The target is a DNA alkylation repair enzyme from Methanocella sp. CWC-04.

Target sequence: MAFIRDKELGTYGRSLQRSIIEVFPDGIMPYTDMSSWRYDASKWKRRAVPVAMIKLLKTVEDPVQLLDFIRPMMMDKERVVHQGLGWFLRETWKKYPVQVESFLLVWKDSSPRLIFQYATEKMTPENKARLKKAGKKN

Starting minibinder: SEEEMEEHLEKAARLVRKMTKDEKEMLLAAAMTGDKEILQELIAPIGAPLTRPFKKKLAAIIKKDMQ

This is the structural model for those sequences.
């Protein structure tokens, strides 16, 4: 799975930057920190990215930008990062269920299950079943 | 007030200097994202209101300490 480079996010990067400025007008969490922290050695900085993006849900009209932004993190190894990703995905699902469910279907057999435990917490049992990892055990 | 905030920030700076690297990273990330549960857990002894100006200055203190 390939990470999207910053220049490949040109239009998305500028649009996301405007949304970040609207939500964080004092510059406390600028785009450059949010972008680079996805790859930071600190699990707490990596966790902070999806958690901060929950606040962007009130300003972003299309969740695809946000989902594309966190896609490089879907194979993270740290539990606190899985919790942050799952939390963000759950909140995004409440507003954009189709787009988030499609995103989760792509990752259901590869990404850590803790992400899914958090992300699907409010879904119906039937919907949760669609997102279980393929295989012999539950 | 400005005086109360400066007092709280001085206490925060002393607390941060004693923290482990992991605790500093956790607190910095929480201050920058506004994660009140982490902030309350790590800096409860200070008794500071978790206002946006306080969190911004706290993040700056932590960043400087980690340089």
């Amino acid at each position: 799975m390939a990470f999207i480079r910053d220049k490949e996010l040109g239009t998305y990067g500028r649009s996301l930057q405007r949304s970040i400025i609207e939500v964080f007008p004092d510059g406390i969490m600028p785009y450059t920190d949010m972008s680079s922290w996805r790859y930071d050695a600190s699990k707490w900085k990596r966790r902070a990215v999806p958690v901060a993006m929950i606040k962007l849900l009130k300003t972003v009209e299309d969740p695809v930008q946000l989902l594309d932004f966190i896609r490089p993190m879907m194979m993270d190894k740290e539990r606190v990062v899985h919790q942050g990703l799952g939390w963000f995905l759950r909140e995004t699902w409440k507003k954009y269920p189709v787009q988030v469910e499609s995103f989760l279907l792509v990752w259901k057999d590869s990404s850590p299950r803790l992400i899914f435990q958090y992300a699907t917490e409010k879904m119906t049992p039937e919907n949760k079943a669609r997102l279980k990892k393929a295989g012999k055990k539950n | 007030s400005e005086e109360e905030m400066e007092e709280h920030l001085e206490k925060a700076a002393r607390l941060v200097r004693k923290m482990t690297k992991d605790e500093k990273e956790m607190l910095l990330a929480a201050a920058m994202t506004g994660d009140k549960e982490i902030l309350q857990e790590l800096i409860a002894p200070i008794g500071a209101p978790l206002t946006r100006p306080f969190k911004k200055k706290l993040a700056a203190i932590i960043k400087k300490d980690m340089q």

Every structure and every verdict on binding here comes from a computed prediction, not a measurement.

## Variant 1: D35Q/R52N

The starting design is the first template. Its loop residue D35 grazes target R47, and R52 in helix 4 lies near target V23, P25 and D26. Predicted binding is essentially unchanged, so neither change is kept. Q35 rests against target V51, and N52 just reaches target D26. Neither original charge seems essential at this stage.

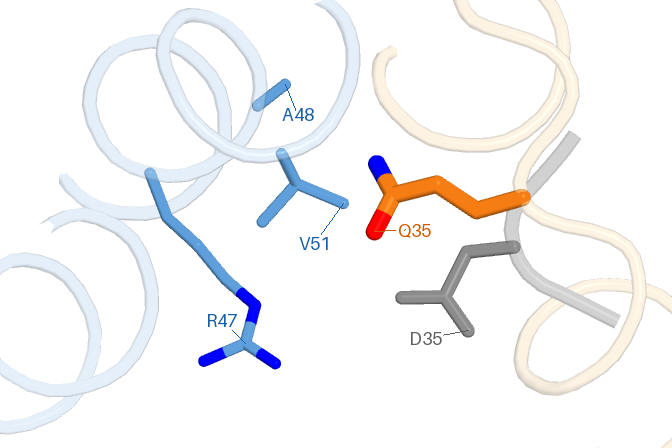
D35Q beside target R47, A48 and V51, with the old side chain gray, the new one orange and target residues blue. The close-ups each come from a single predicted structure, whose polar contacts are dashed; a bond that most other predictions lack is treated as absent in the text.

## Variant 2: E25Q/D35F

E25 in helix 2 hydrogen-bonds to target S42, while D35 skims target R47. The variant ranks far worse, and the template stays. No reliable pose emerges, so contacts cannot show whether the lost charges or the bulky ring are responsible.

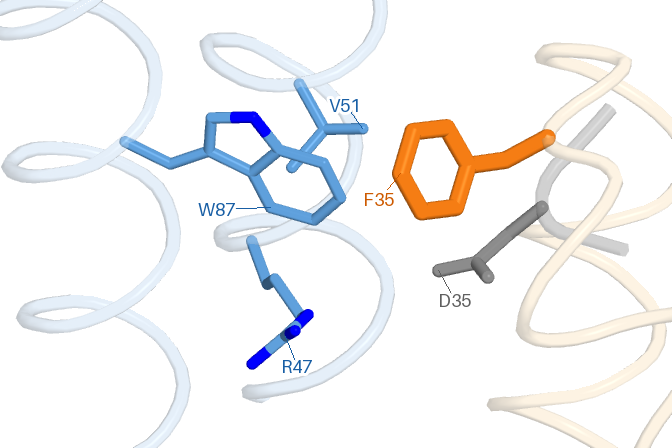
D35F with target R47, V51 and W87.

## Variant 3: T33A/Q40N

T33 in helix 2 sits against target A48 and A52; Q40 in helix 3 has no lasting target contact. Predicted binding is greatly improved, and this becomes the template. A33 meets both alanines and target V51, and binder E37 gains a salt bridge to target R47, though binder E25 and K56 lose some packing. A lone methyl group plausibly fits this target helix better than branched, polar threonine, but Q40N may contribute too.

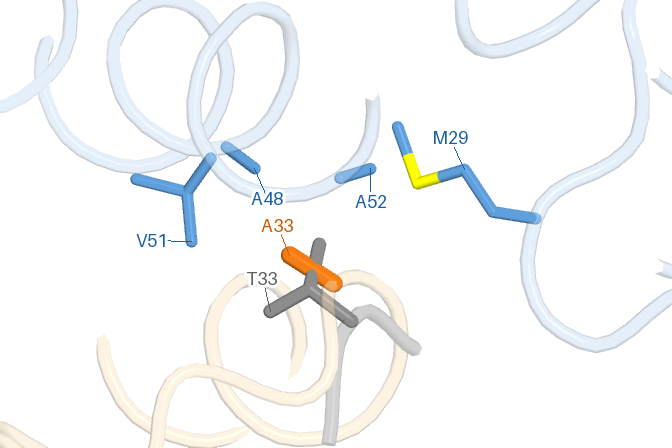
T33A among target M29, A48, V51 and A52.

## Variant 4: K55R/I62V

Both positions are in helix 4. Binder K55 lies close to the target's own K55, while I62 makes no regular contact. Predicted binding is stronger, and both changes join the template. R55 lightly touches target I28, binder R52 gains a hydrogen bond to the target V23 backbone, and binder K56 packs against target D26 again. Less repulsion between like charges may help, although the changes are not tested separately.

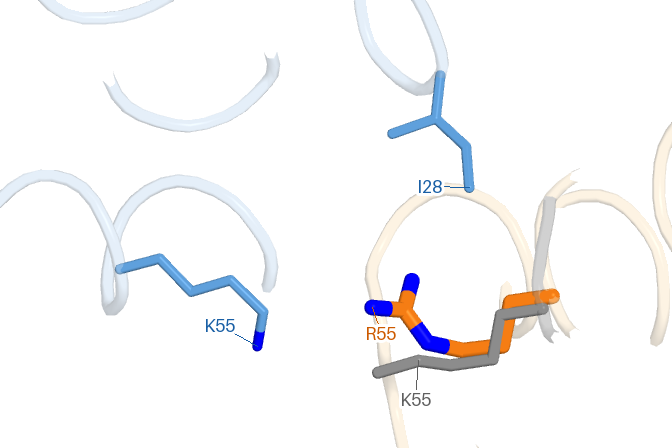
Binder K55R near target I28 and K55.

## Variant 5: I38S/R52Y

I38 in helix 3 leans on target W44 and R47; R52 bonds to the target V23 backbone and touches target D26. The variant ranks about the same and is set aside. S38 hardly reaches R47, while Y52 and binder K56 settle against target I28, with K56 losing its backbone hydrogen bond. New packing may offset the losses.

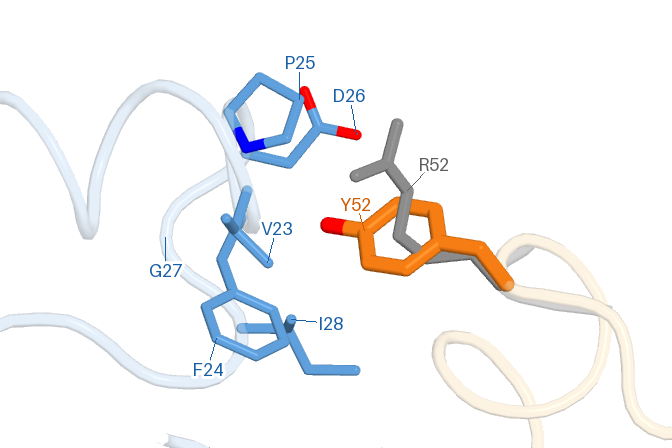
R52Y alongside the target stretch from V23 to I28.

## Variant 6: E25K/I38P

In the template, E25 bonds to target S42 and I38 contacts target W44 and R47. Predicted binding is sharply reduced, and both changes are dropped. The binder docks differently, with K25 forming a salt bridge to target D33 and touching target W37; P38 still meets W44. The reversed charge may draw the binder toward D33, and proline may disturb helix 3.

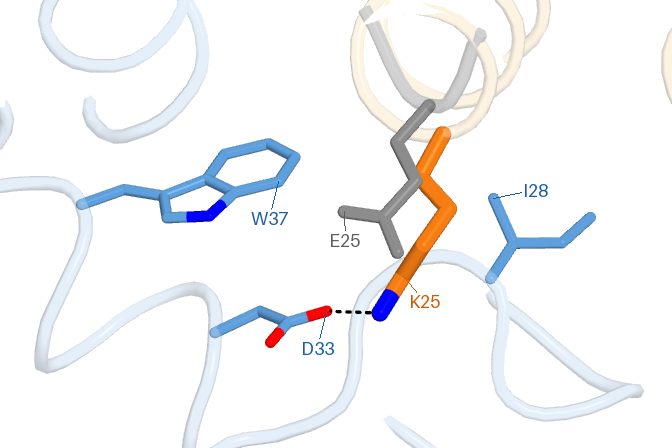
E25K with target I28, D33 and W37, the old binder overlaid on the new pose.

## Variant 7: G34Y/E37A

Loop residue G34 brushes target K55, and E37 in helix 3 pairs with target R47. With predicted binding about level, the template stands. Y34 lies against that lysine, while A37 loses the salt bridge. Either the bridge is dispensable or the tyrosine compensates for it.

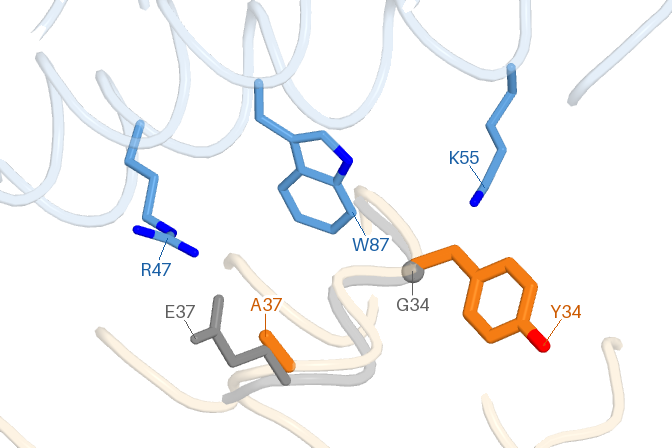
G34Y/E37A with target R47, K55 and W87.

## Variant 8: E25D/A33R

E25 reaches target S42, and A33 nestles against target A48 and A52. This pair ranks far worse and is discarded, with no dependable pose to inspect. Arginine is probably too large for the alanine's place, and the shorter aspartate may not reach S42.

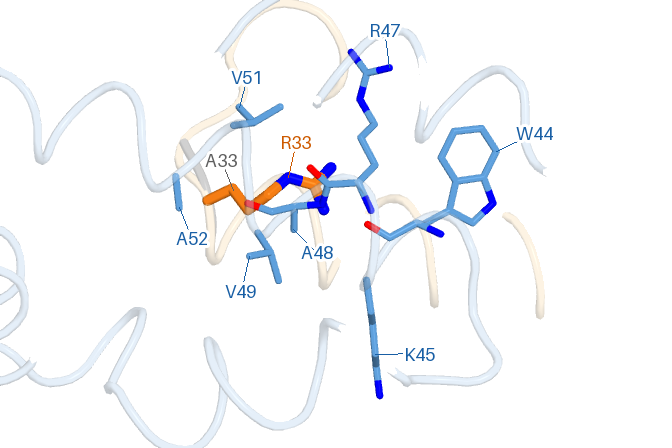
A33R overlaid on the earlier pose, with target residues including A48, V51 and A52.

## Variant 9: A33T/R52D

A33 faces target A48 and A52, while R52 contacts target V23 and D26. Predicted binding is much weaker, so neither change survives. T33 keeps both alanine contacts and adds target M29, but D52 leaves the interface and binder I38 loses target W44 and R47. Threonine may nudge the helices apart, and target D26 may repel the new aspartate.

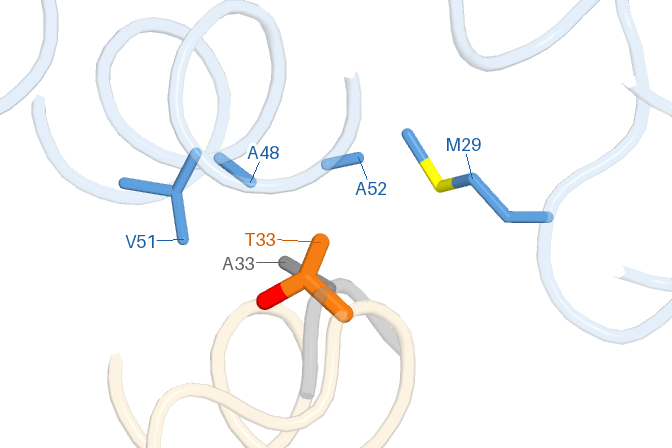
A33T facing target M29, A48, V51 and A52.

## Variant 10: I38D/K56H

I38 touches target W44 and R47; K56 in helix 4 lies against target D26 and hydrogen-bonds to its backbone. The variant ranks worse and is not kept. D38 forms a salt bridge with R47, but binder E37 loses its own, suggesting that the acids compete for one partner. H56 shifts to target G27 and I28, and binder R52 loses its backbone bond, which may loosen the hold on that target loop.

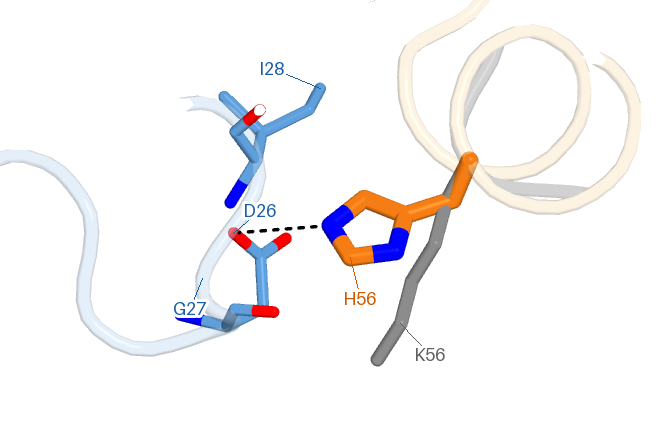
K56H beside target D26, G27 and I28.

## Variant 11: M32Y/K56V

M32 in helix 2 fits against target I28, M29 and W37, and K56 holds the target D26 backbone. Predicted binding is reduced, leaving the template in place. Y32 keeps the same neighbours, but V56, whose side chain cannot hydrogen-bond, moves to I28. Binder E25 also loses its bond to target S42. The missing polar contacts or the stiffer ring could explain the decline.

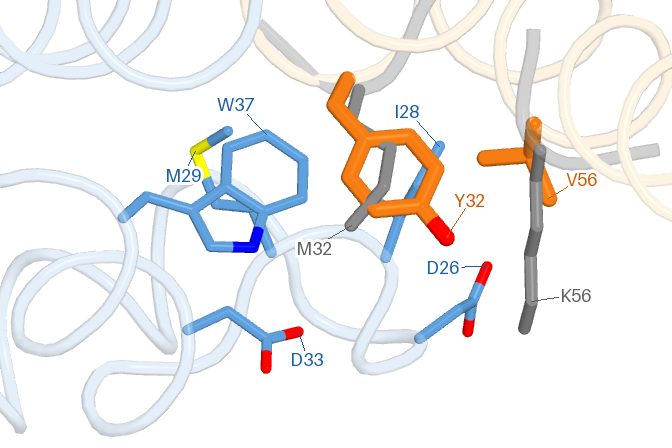
M32Y/K56V with target D26, I28, M29, D33 and W37.

## Variant 12: M26S/E37D

M26 in helix 2 rests on target W44, and E37 bridges to target R47. Predicted binding is weaker, and the pair is dropped. S26 still touches W44, but binder I38 no longer does, and D37 loses the bridge, only grazing target W87. Both side chains are shorter, and serine probably offers the tryptophan less nonpolar surface.

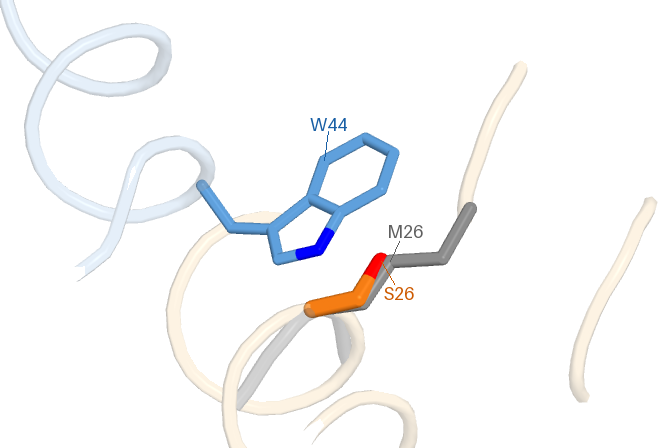
M26S against target W44.

## Variant 13: D35F/R55F

In the current template, D35 forms a salt bridge with target R47 and lies against target V51; R55 only brushes target I28. The variant ranks far worse and is rejected. Its placement is too uncertain to give contacts. D35F also appears in variant 2, hinting that an aromatic ring suits this loop poorly, though it is never tried alone.

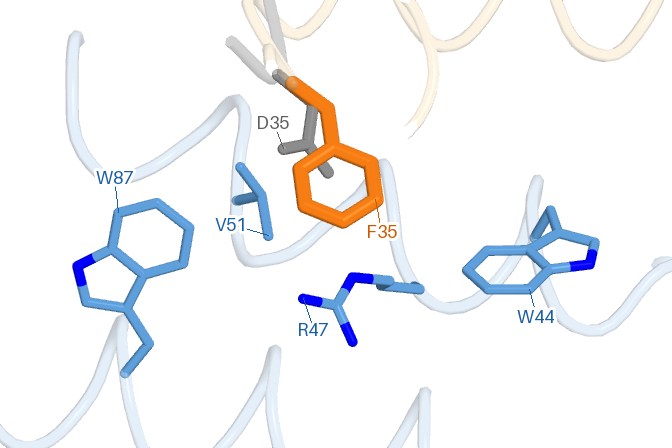
D35F with target W44, R47, V51 and W87.

## Variant 14: A33L/I38M

A33 sits on target A48 and A52, and I38 on target W44 and R47. Predicted binding is greatly reduced, so the template remains. In a different pose, L33 meets target F24, V51, A52 and K55, while M38 retains only W44. Leucine is nonpolar like alanine, so size is the likelier problem at position 33.

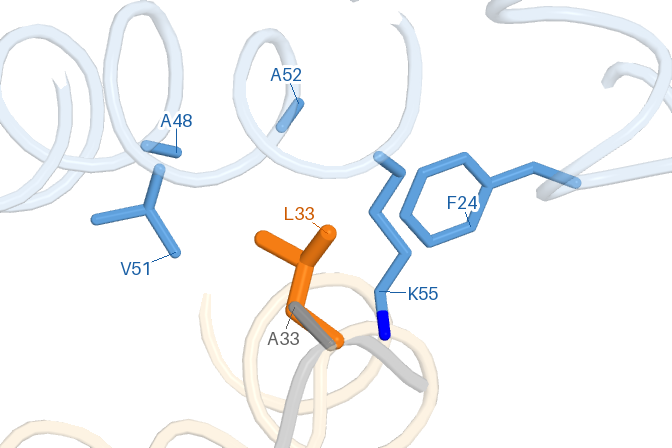
A33L with target F24, A48, V51, A52 and K55, the old binder overlaid on the new pose.

## Variant 15: E25K/G34Y

E25 bonds to target S42, and G34 is just within reach of target K55. The result is much weaker predicted binding, and neither change is adopted. The binder relocates, with K25 again pairing with target D33 and Y34 skimming target W87. Since G34Y is tolerated in variant 7, the lysine is the more likely cause.

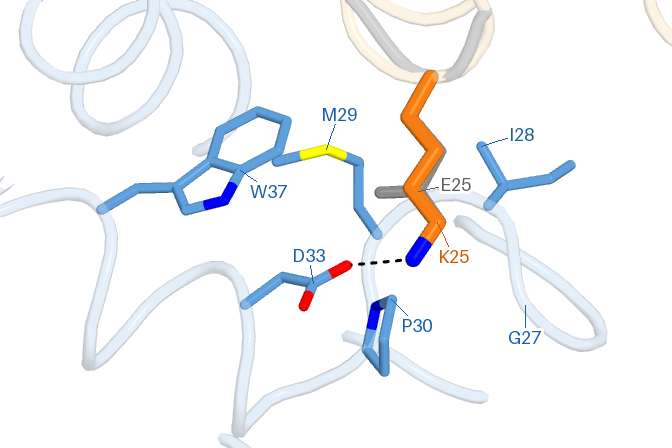
E25K near target I28, D33 and W37, the old binder overlaid on the new pose.

## Variant 16: E25R/E37Q

E25 and E37 engage target S42 and R47, respectively. This variant ranks about level with the template, which is retained. The pose differs: R25 pairs with target D33, bonds to the backbone of target G27 and I28, and lies along target I28, M29, P30 and W37. Q37 touches target W44 and R47 and bonds to target Q83. Arginine's broad hydrogen-bonding group may support a new pose better than lysine does, perhaps helped by Q37.

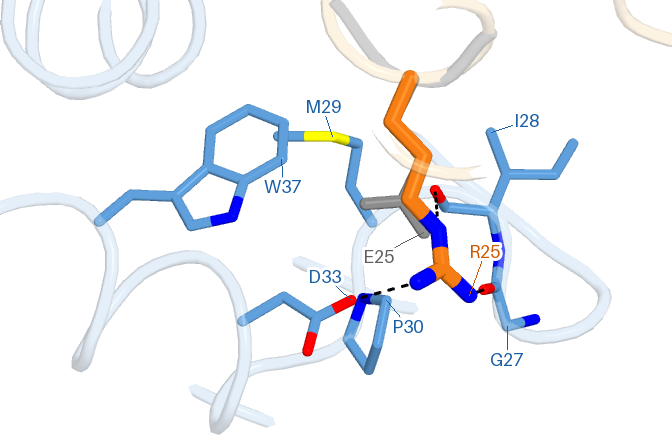
E25R with target G27 to P30, D33 and W37, the old binder overlaid on the new pose.

## Variant 17: D22N/D35K

D22 in helix 2 hydrogen-bonds to target W44, and D35 pairs with target R47. Predicted binding is far weaker, and the changes are discarded. No trustworthy pose is found. Lysine would put a positive charge beside R47, and asparagine may accept the tryptophan's hydrogen bond less well.

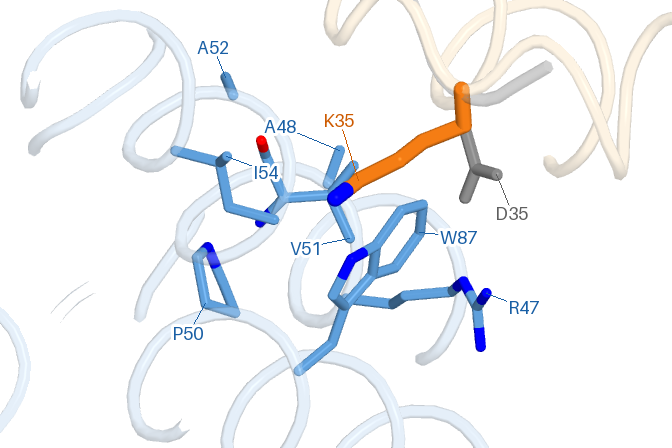
D35K overlaid on the earlier pose, with target residues including R47, V51 and W87.

## Variant 18: L28I/D35N

L28 in helix 2 has no consistent target contact, whereas D35 engages target R47 and V51. The variant ranks far worse and is dropped, again without a reliable pose. Asparagine cannot form the salt bridge, which may matter more now than in variant 1, whose template lacks that bridge. Alternatively, beta-branched isoleucine may unsettle the binder's helix.

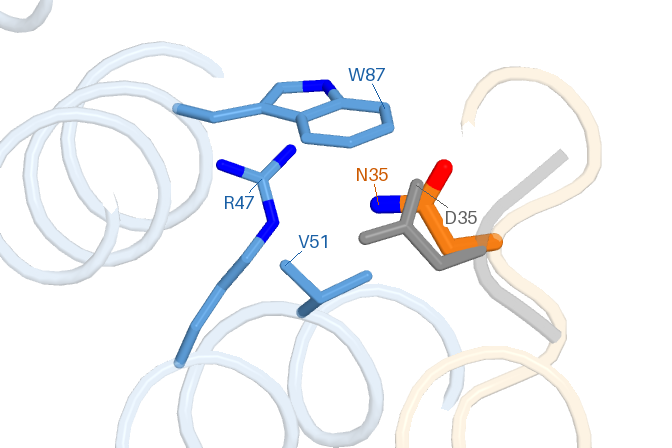
D35N with target R47, V51 and W87.

## Variant 19: M26E/A33T

M26 contacts target W44, and A33 contacts target A48 and A52. Predicted binding is heavily reduced, and the template holds. Both new residues keep those partners, and T33 adds target V51, but binder A29 loses target K45, binder D35 loses V51, and binder E37 loses its salt bridge. As in variant 9, threonine may disturb neighbouring contacts, though a charge against W44 could also be costly.

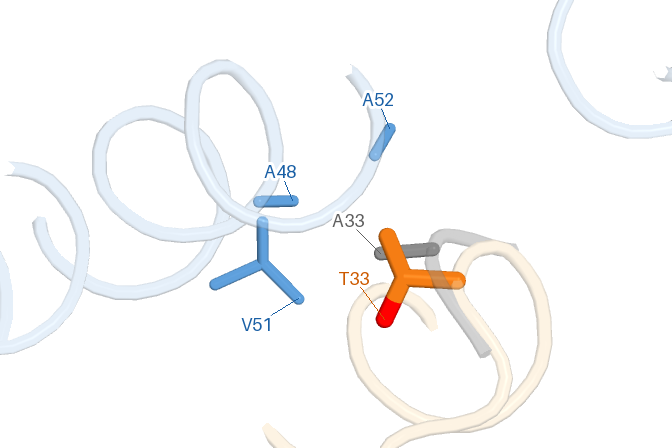
A33T against target A48, V51 and A52.

## The resulting design

The best design is variant 4, carrying T33A/Q40N/K55R/I62V. It ranks far better than the start, and its interface is predicted with confidence.

Final sequence: SEEEMEEHLEKAARLVRKMTKDEKEMLLAAAMAGDKEILNELIAPIGAPLTRPFRKKLAAIVKKDMQ

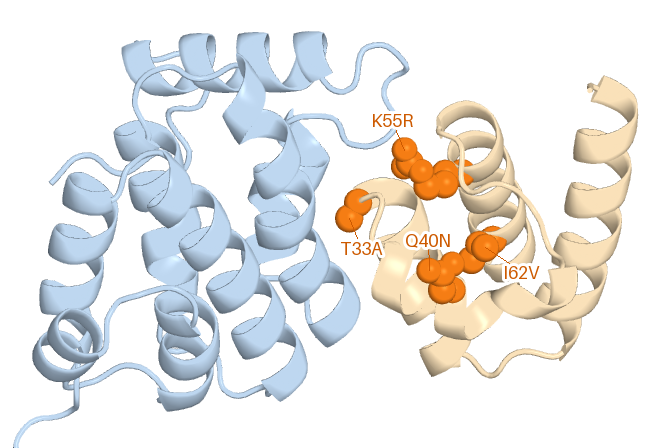
The final complex, with the target pale blue, the binder pale orange and side chains that differ from the start as orange spheres.

The predictions favor a nonpolar face on binder helix 2: M26 and A29 against target W44, M32 against target I28, M29 and W37, and a small alanine at 33 against target A48 and A52. Acidic residues border this face, with D22 bonding to target W44, E25 to target S42, and D35 and E37 pairing with target R47. In helix 4, the long hydrogen-bond donors R52 and K56 reach the backbone of target V23 and D26. Binder positions 34, 37, 38 and 52 accept some substitutions without gain.

Because the changes come in pairs, individual preferences remain inferences. The predictions argue against anything larger than alanine at binder position 33, removing the acid at 35 once it pairs with target R47, lysine at 25, aspartate at 52, polar replacements for M26, and giving up the backbone hydrogen bond made by K56.